A lysine stood out at this site on the PepSY domain-containing protein from the Rhizobium/Agrobacterium group. Set in a β-strand, it offered an antibody Fv a positive charge, a long aliphatic stem and an accessible backbone. All structures and rankings described here came from computation, and no affinity was measured.

Target sequence: MVRPQVLDGVKSGRYRSLREVLANVNMPEGSRLIDVDLRHMTGGDFYLLTIKDVSGRFRTLKVDARTGKPP

Starting Fv: VH: EVQLVESGGGLVQPGGSLRLSCAASGFTFSSYAMTWVRQAPGKGLEWVSYINYGSSKIYYADSVKGRFTISRDNSKNTLYLQMNSLRAEDTAVYYCARLTKSYYGEAIDVWGQGTLVTVSS VL: DIQMTQSPSSLSASVGDRVTITCQASQDIFGMLNWYQQKPGKAPKLLIYDTDTLHTGVPSRFSGSGSGTDFTFTISSLQPEDIATYYCQQDLNFRITFGQGTKVEIK

Computed backbone of the complex, before any changes:
């Protein structure tokens, strides 16, 4: 599920698309994207991506929303 | 081998200035964010400052903001901390430290040996 | 800033004992929690990052777990060389913070 502020930011070109981000992140094989949140933090705007790995463990990735790269 | 070596510590009076240097070797310094962490005698670790690889992101702990300036020279593989208006509470061992870069966060994977700064009358 | 509260401040245990240290964040840190070991007179070194991932070369007797605000560091069988102070640290944002440390001694 993609929140409206993410959609607006991607549509305006302020943020990299989630498709672009996921292509670069190299999620562990068999992992599923569970949630995407946008956080305004010290140092910029970040996607927090919640993934569920094959063992059922949740992990969170932090991605610079403007560049699509690690912080 | 990956190394960080701090220098420039010493005894200084309150209100004085000191410049710390950290020489990096064994890795591509210009690819890594760096940080300073200090430890007062008998106390825990306290983050001081952060600088990214290109010096476009710089942050300070509130306790040092306005008095300390972090910088780096990627051509010399050196990290710096300019410390002005020193106070007794700045007395500590100062560690130069390298941050990992990943989507999972920025852990500190390499630490220098530390350099002692003593601020005393 | 995100406050990190570590417990206990110190402990004494026998060789072979299971040792557990806890760390609580003042807000959700999404598993962005690291553990460091500092032996007397030495610089800290990284043991565990991202809650439960062992850093290269770290013995398997060390482990981490937790989520949200509550995290645990465990030494499954305490060895003499594990005498040290252990710190948790969050890296959710660039204003990183450390727990106050836990001093581990052999009794």
């Amino acid at each position: 599920m993609v929140r409206p502020q993410v959609l607006d930011g991607v549509k305006s070109g302020r943020y990299r698309s989630l498709r672009e981000v996921l292509a670069n992140v190299n999620m562990p094989e068999g992992s599923r994207l569970i949630d995407v949140d946008l956080r305004h933090m010290t140092g910029g705007d970040f996607y927090l991506l919640t993934i569920k790995d094959v063992s059922g463990r949740f992990r969170t990735l932090k991605v610079d929303a403007r560049t699509g790269k690690p912080p | 081998e990956v190394q960080l070596v701090e220098s420039g510590g010493g005894l200084v009076q309150p209100g004085g200035s000191l410049r710390l240097s950290c020489a990096a070797s064994g890795f591509t310094f210009s690819s890594y964010a760096m940080t300073w962490v200090r430890q007062a005698p008998g106390k825990g670790l306290e983050w001081v400052s952060y600088i990214n690889y290109g010096s476009s992101k710089i942050y300070y702990a509130d306790s040092v903001k306005g008095r300390f300036t972090i910088s780096r020279d990627n051509s010399k593989n050196t990290l710096y901390l300019q410390m002005n208006s020193l106070r007794a509470e700045d007395t500590a061992v100062y560690y130069c430290a390298r941050l990992t870069k990943s989507y999972y966060g920025e852990a500190i994977d390499v630490w220098g040996q530390g350099t002692l700064v003593t601020v005393s009358s | 800033d995100i406050q990190m509260t570590q417990s206990p401040s110190s402990l004494s245990a026998s060789v072979g004992d299971r040792v557990t240290i806890t760390c609580q964040a003042s807000q959700d840190i999404f598993g962005m929690l690291n553990w460091y070991q500092q032996k007397p007179g030495k610089a800290p070194k990284l043991l565990i990052y991202d809650t439960d991932t062992l850093h290269t070369g770290v013995p398997s007797r060390f482990s981490g777990s937790g989520s949200g605000t509550d995290f645990t560091f465990t030494i499954s069988s305490l060895q003499p060389e594990d005498i040290a102070t252990y710190y948790c640290q969050q890296d959710l944002n660039f204003r990183i913070t450390f727990g106050q440390g836990t001093k581990v001694e052999i009794k």

Numbering runs sequentially along each chain. Binder residues carry the label VH or VL, and unlabelled residues belong to the target. In the starting design, the lysine, K62, paired its backbone with that of VH Y103, while VL aspartates formed salt bridges with R57 and R59. Each trial was compared with the parent, the best design up to that point.

## Trial 1: VL 32

Changing M to F at position 32 of VL ranked better and gave a new parent. The methionine, in CDR-L1, had rested against T60 and K62. The phenylalanine kept those contacts and also reached L61, and the backbone of VL D91 gained a hydrogen bond to K62. A flat, rigid ring probably covered this strand more fully than a flexible chain.

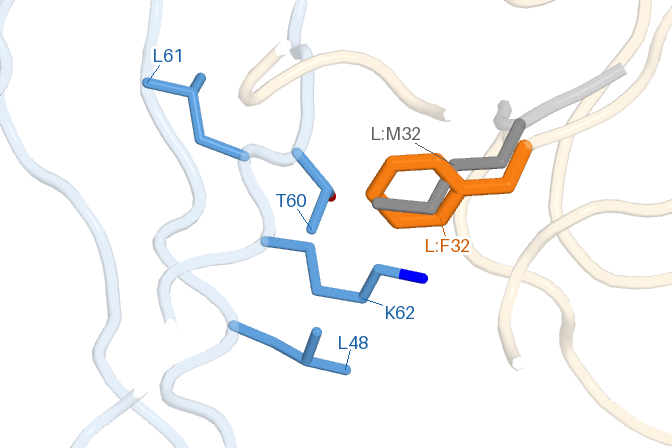
M to F at VL position 32, with the old side chain gray, the new one orange, and target residues L48, T60, L61 and K62 blue. Here and below, any dashes link polar atoms that lie close in one sampled model; the description keeps to bonds found in a majority of the models.

## Trial 2: VH 103

With Y changed to N at position 103 of VH, the design ranked worse. This CDR-H3 tyrosine had lain against V25, L61, V63, K69 and P70 and hydrogen-bonded to the G68 backbone. Asparagine kept the backbone pairing with K62 but packed only against L61 and P70. New hydrogen bonds, from the asparagine to the K62 backbone and from VH Y104 to the N26 backbone, apparently could not replace the lost nonpolar contact.

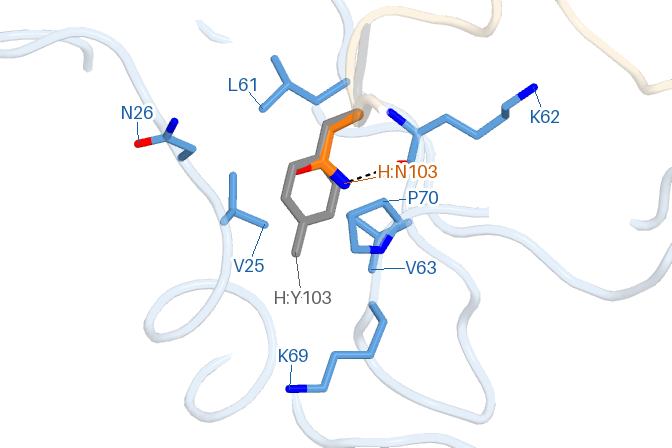
Y to N at VH position 103, among V25, N26, L61, K62, V63, K69 and P70.

## Trial 3: VL 92 and 93

L to Q at position 92 and N to S at position 93, both in VL, together ranked worse. In CDR-L3, the glutamine preserved the backbone hydrogen bond to K62 but lost the leucine's contact with M41. The asparagine had only grazed the target, and serine made no lasting contact. The bond from VL D91 to K62 and the contact of VL R95 with T42 also disappeared. M41 may have preferred a nonpolar neighbour, though neither change was tested alone.

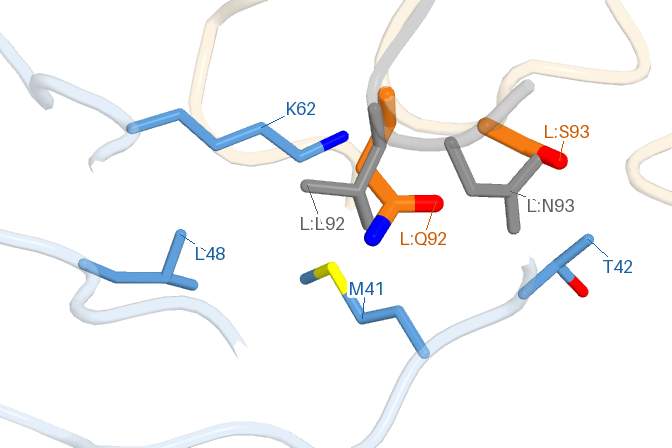
L to Q at VL position 92 and N to S at VL position 93, beside M41, T42, L48 and K62.

## Trial 4: VL 32

F to Y at position 32 of VL ranked far worse. Only a hydroxyl had been added to the ring that covered T60, L61 and K62, yet the complex could no longer be modelled reliably. A polar tip may have been hard to accommodate there, but no trustworthy contacts remained to confirm this.

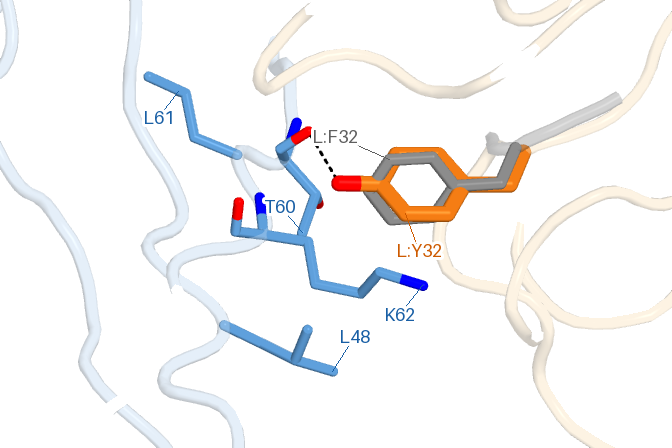
F to Y at VL position 32, with L48, T60, L61 and K62.

## Trial 5: VH 103 and VL 32

Combining Y to E at position 103 of VH with F to M at position 32 of VL gave a far worse ranking. Both rings were gone, and the Fv had no dependable placement on the target. Methionine had been tolerated in the starting design, so suspicion fell on putting a carboxylate near V25, L61 and V63, although the trial did not isolate it.

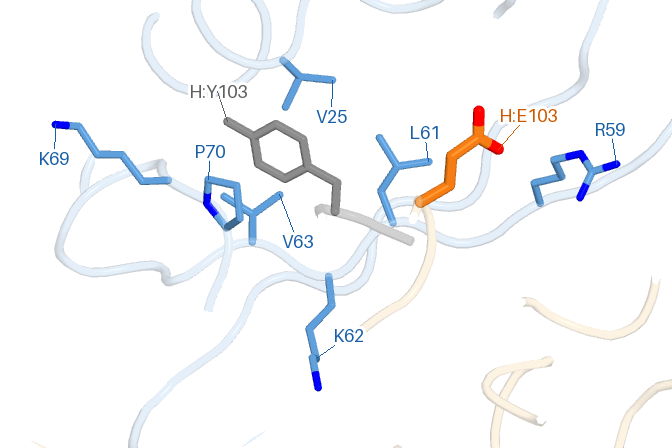
Y to E at VH position 103, laid onto the parent's pose near V25, L61, K62, V63 and P70.

## Trial 6: VH 103 and VL 32

Y to M at position 103 of VH, paired with F to Q at position 32 of VL, also ranked far worse. The predicted arrangement was again too uncertain to interpret. Flexible chains, one of them polar, were plausibly poor substitutes for broad aromatic faces.

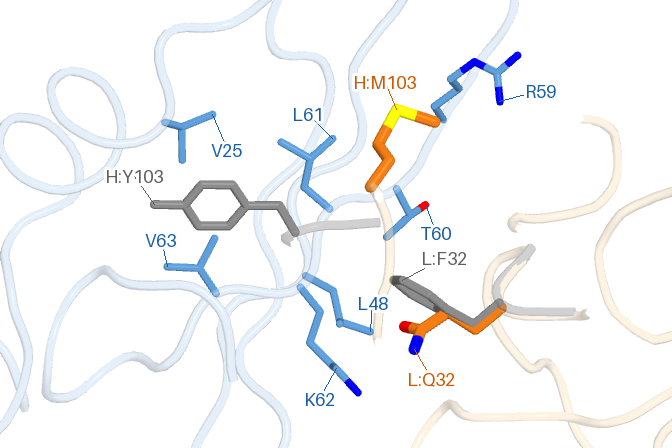
Y to M at VH position 103 and F to Q at VL position 32, laid onto the parent's pose near V25, L48 and R59 through V63.

## Trial 7: VL 53 and 91

A design carrying T to L at position 53 and D to S at position 91, both in VL, ranked better and became the parent. In CDR-L2, threonine had merely brushed R59, whereas leucine packed against it. VH Y104 now met R59 too, and the backbone of VL D50 hydrogen-bonded to it. The serine lost the aspartate's backbone bond to K62 in this model. Closer enclosure of the arginine was a likely benefit, but the gain belonged to the pair.

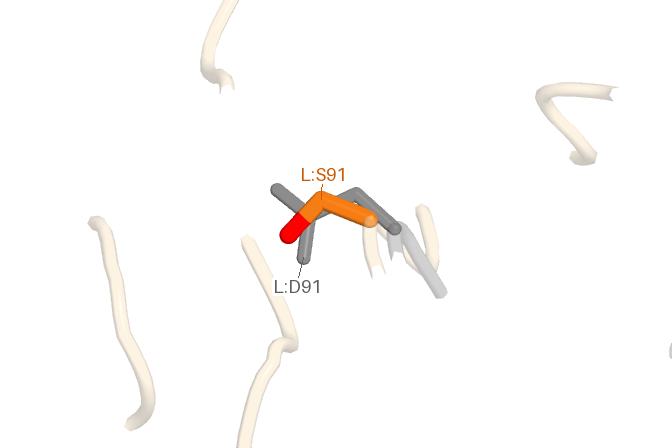
D to S at VL position 91, with no target residue near enough to be drawn.

## Trial 8: VL 32

Repeated on the new parent, F to Y at position 32 of VL ranked far worse. This time the contacts could be read. Tyrosine packed against T60 and K62 and hydrogen-bonded to their backbones, but it lost L61, while VL F94 gained contact with T42. The new bonds may not have repaid the cost of stripping water from the hydroxyl and fitting it against the strand.

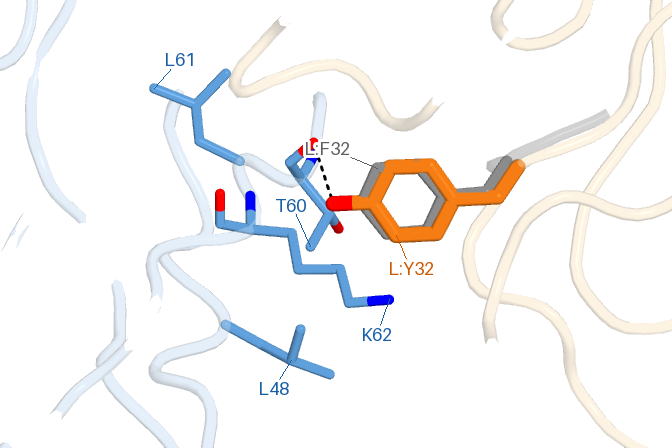
F to Y at VL position 32, beside L48, T60, L61 and K62.

## Trial 9: VL 53

The change of L to G at position 53 of VL ranked worse. Without a side chain, the position no longer held steady contact with R59, and the backbone bond from VL D50 to that arginine was lost. The leucine therefore seemed to contribute in its own right, perhaps by holding R59 in place.

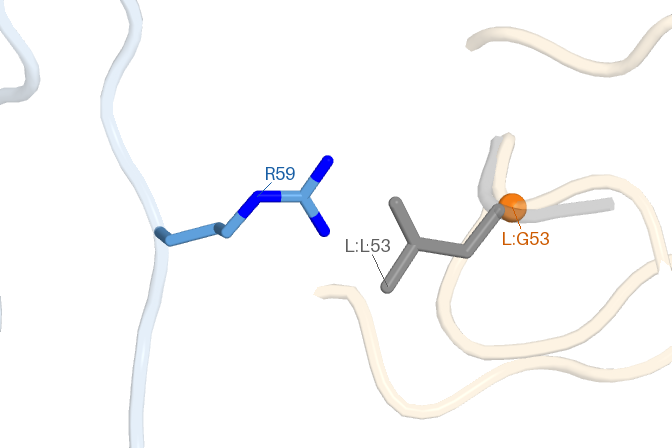
L to G at VL position 53, next to R59.

## Trial 10: VL 53

L to I at position 53 of VL left the ranking about level, and the parent kept its leucine. Isoleucine lay against R59 as leucine had, suggesting that aliphatic bulk mattered more than where the chain branched.

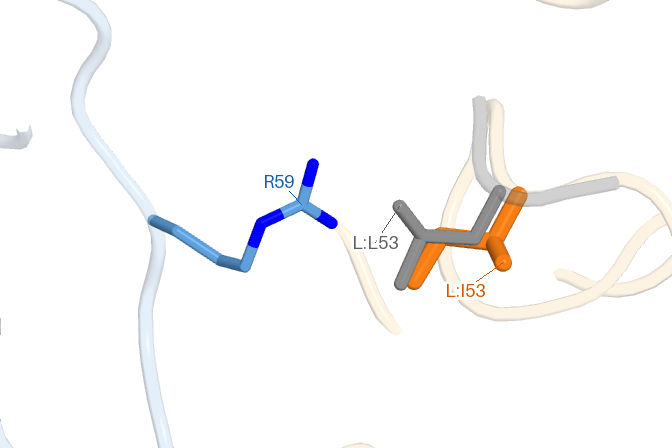
L to I at VL position 53, next to R59.

## Trial 11: VH 103 and VL 53

When Y to S at position 103 of VH accompanied L to T at position 53 of VL, the design ranked far worse. Serine retained L61 and the backbone pairing with K62, but gave up N24, V25, V63, K69, P70 and the bond to G68. Threonine scarcely reached R59, and VL D50 lost its backbone bond there. Packing thinned in both regions, and either loss could have contributed.

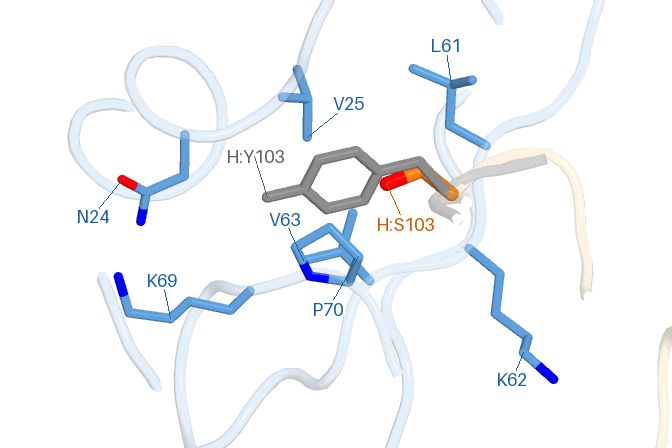
Y to S at VH position 103, among N24, V25, L61, K62, V63, K69 and P70.

## Trial 12: VH 59 and 102

Y to F at position 59 and S to N at position 102, both in VH, ranked better and were carried forward. In CDR-H2, phenylalanine stayed against the T42–G43 loop without the tyrosine's hydrogen bond to the G43 backbone. The asparagine in CDR-H3, like the serine before it, only skimmed P70 and P71. VH Y103 also lost its bond to G68, so the contacts did not explain the improvement.

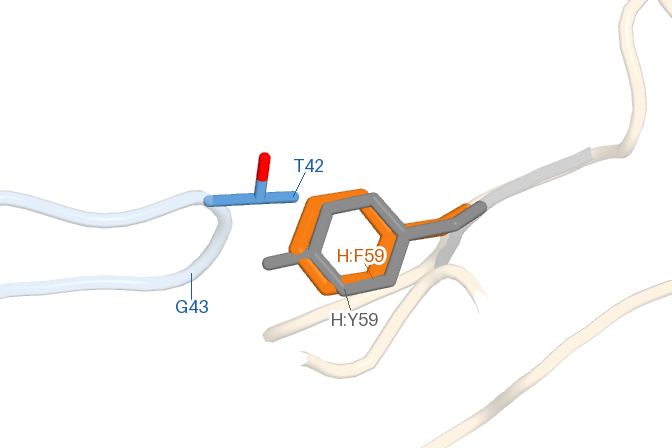
Y to F at VH position 59, beside T42 and G43.

## Trial 13: VH 59 and VL 53

Together, F to Y at position 59 of VH and L to F at position 53 of VL ranked far worse. The bonds from VH Y59 to G43 and from VH Y103 to G68 returned, and the new phenylalanine still contacted R59. However, a salt bridge that the parent made between VH E106 and K62 was lost. That loss, or an awkward fit of the larger ring, may have outweighed the restored bonds.

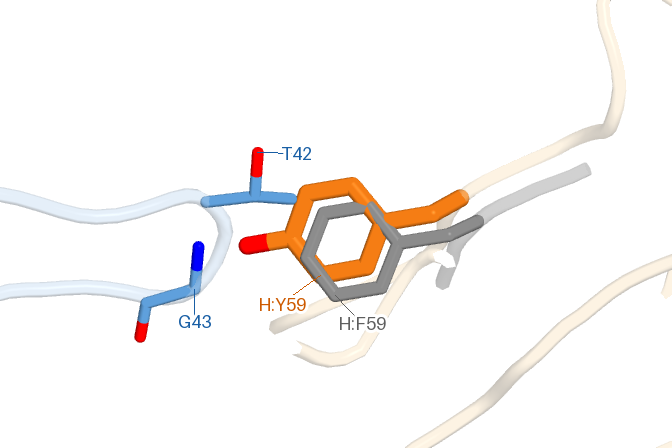
F to Y at VH position 59, beside T42 and G43.

## Trial 14: VH 102 and VL 32

Pairing N to I at position 102 of VH with F to Y at position 32 of VL produced a far worse ranking. No reliable model of the complex emerged. The asparagine had been marginal to the interface, whereas the phenylalanine had covered T60 through K62. The earlier tyrosine results made that change the likelier cause and left the effect of isoleucine unknown.

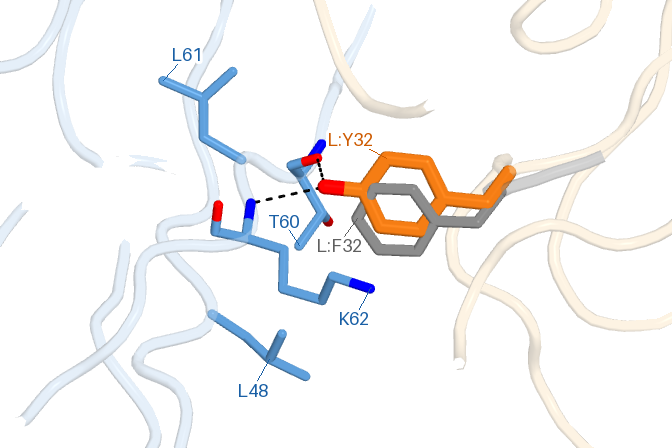
F to Y at VL position 32, near L48, T60, L61 and K62.

## Trial 15: VL 94

F to L at position 94 of VL ranked better and was kept. The CDR-L3 phenylalanine had packed against G43, F46 and P71, while leucine made only glancing contact with T42, G43 and K62. Its neighbours gained instead: VL L92 reached L48, and VL N93 hydrogen-bonded to T42. The smaller side chain may have let the loop settle more favourably.

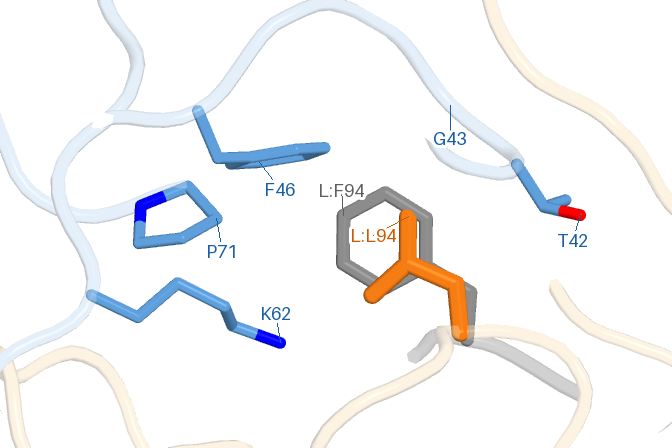
F to L at VL position 94, with T42, G43, F46, K62 and P71.

## The resulting design

The design from trial 15 was the best overall, ranking far better than the start with a confidently predicted interface. In VH it carried Y to F at position 59 and S to N at position 102. In VL it carried M to F at position 32, T to L at position 53, D to S at position 91 and F to L at position 94.

Final Fv: VH: EVQLVESGGGLVQPGGSLRLSCAASGFTFSSYAMTWVRQAPGKGLEWVSYINYGSSKIFYADSVKGRFTISRDNSKNTLYLQMNSLRAEDTAVYYCARLTKNYYGEAIDVWGQGTLVTVSS VL: DIQMTQSPSSLSASVGDRVTITCQASQDIFGFLNWYQQKPGKAPKLLIYDTDLLHTGVPSRFSGSGSGTDFTFTISSLQPEDIATYYCQQSLNLRITFGQGTKVEIK

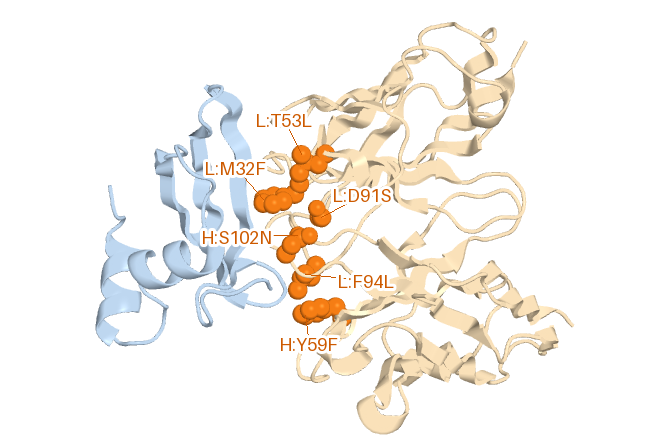
The final complex, with the target pale blue, the binder pale orange and the side chains that differ from the start as orange spheres.

The predictions favoured aromatic cover around the K62 strand, with tyrosine at VH 103 spanning V25, L61, V63 and P70, and phenylalanine at VL 32 over T60 through K62. In the final model, the lysine's polar partners included the carboxylate of VH E106 and the backbones of VH Y103, VL S91 and VL L92. R59 was best served by leucine or isoleucine at VL 53, alongside salt bridges from VL D50 and VL D52, which were never varied. Near M41 through G43, the rankings favoured leucine over phenylalanine at VL 94 and, on the weaker evidence of paired changes, leucine at VL 92 and phenylalanine at VH 59.

The predictions argued against tyrosine at VL 32, against the nonaromatic replacements tried at VH 103, and against glycine or possibly a bulky ring at VL 53. Added hydrogen bonds were a poor guide to rank when they came at the expense of packing or a salt bridge.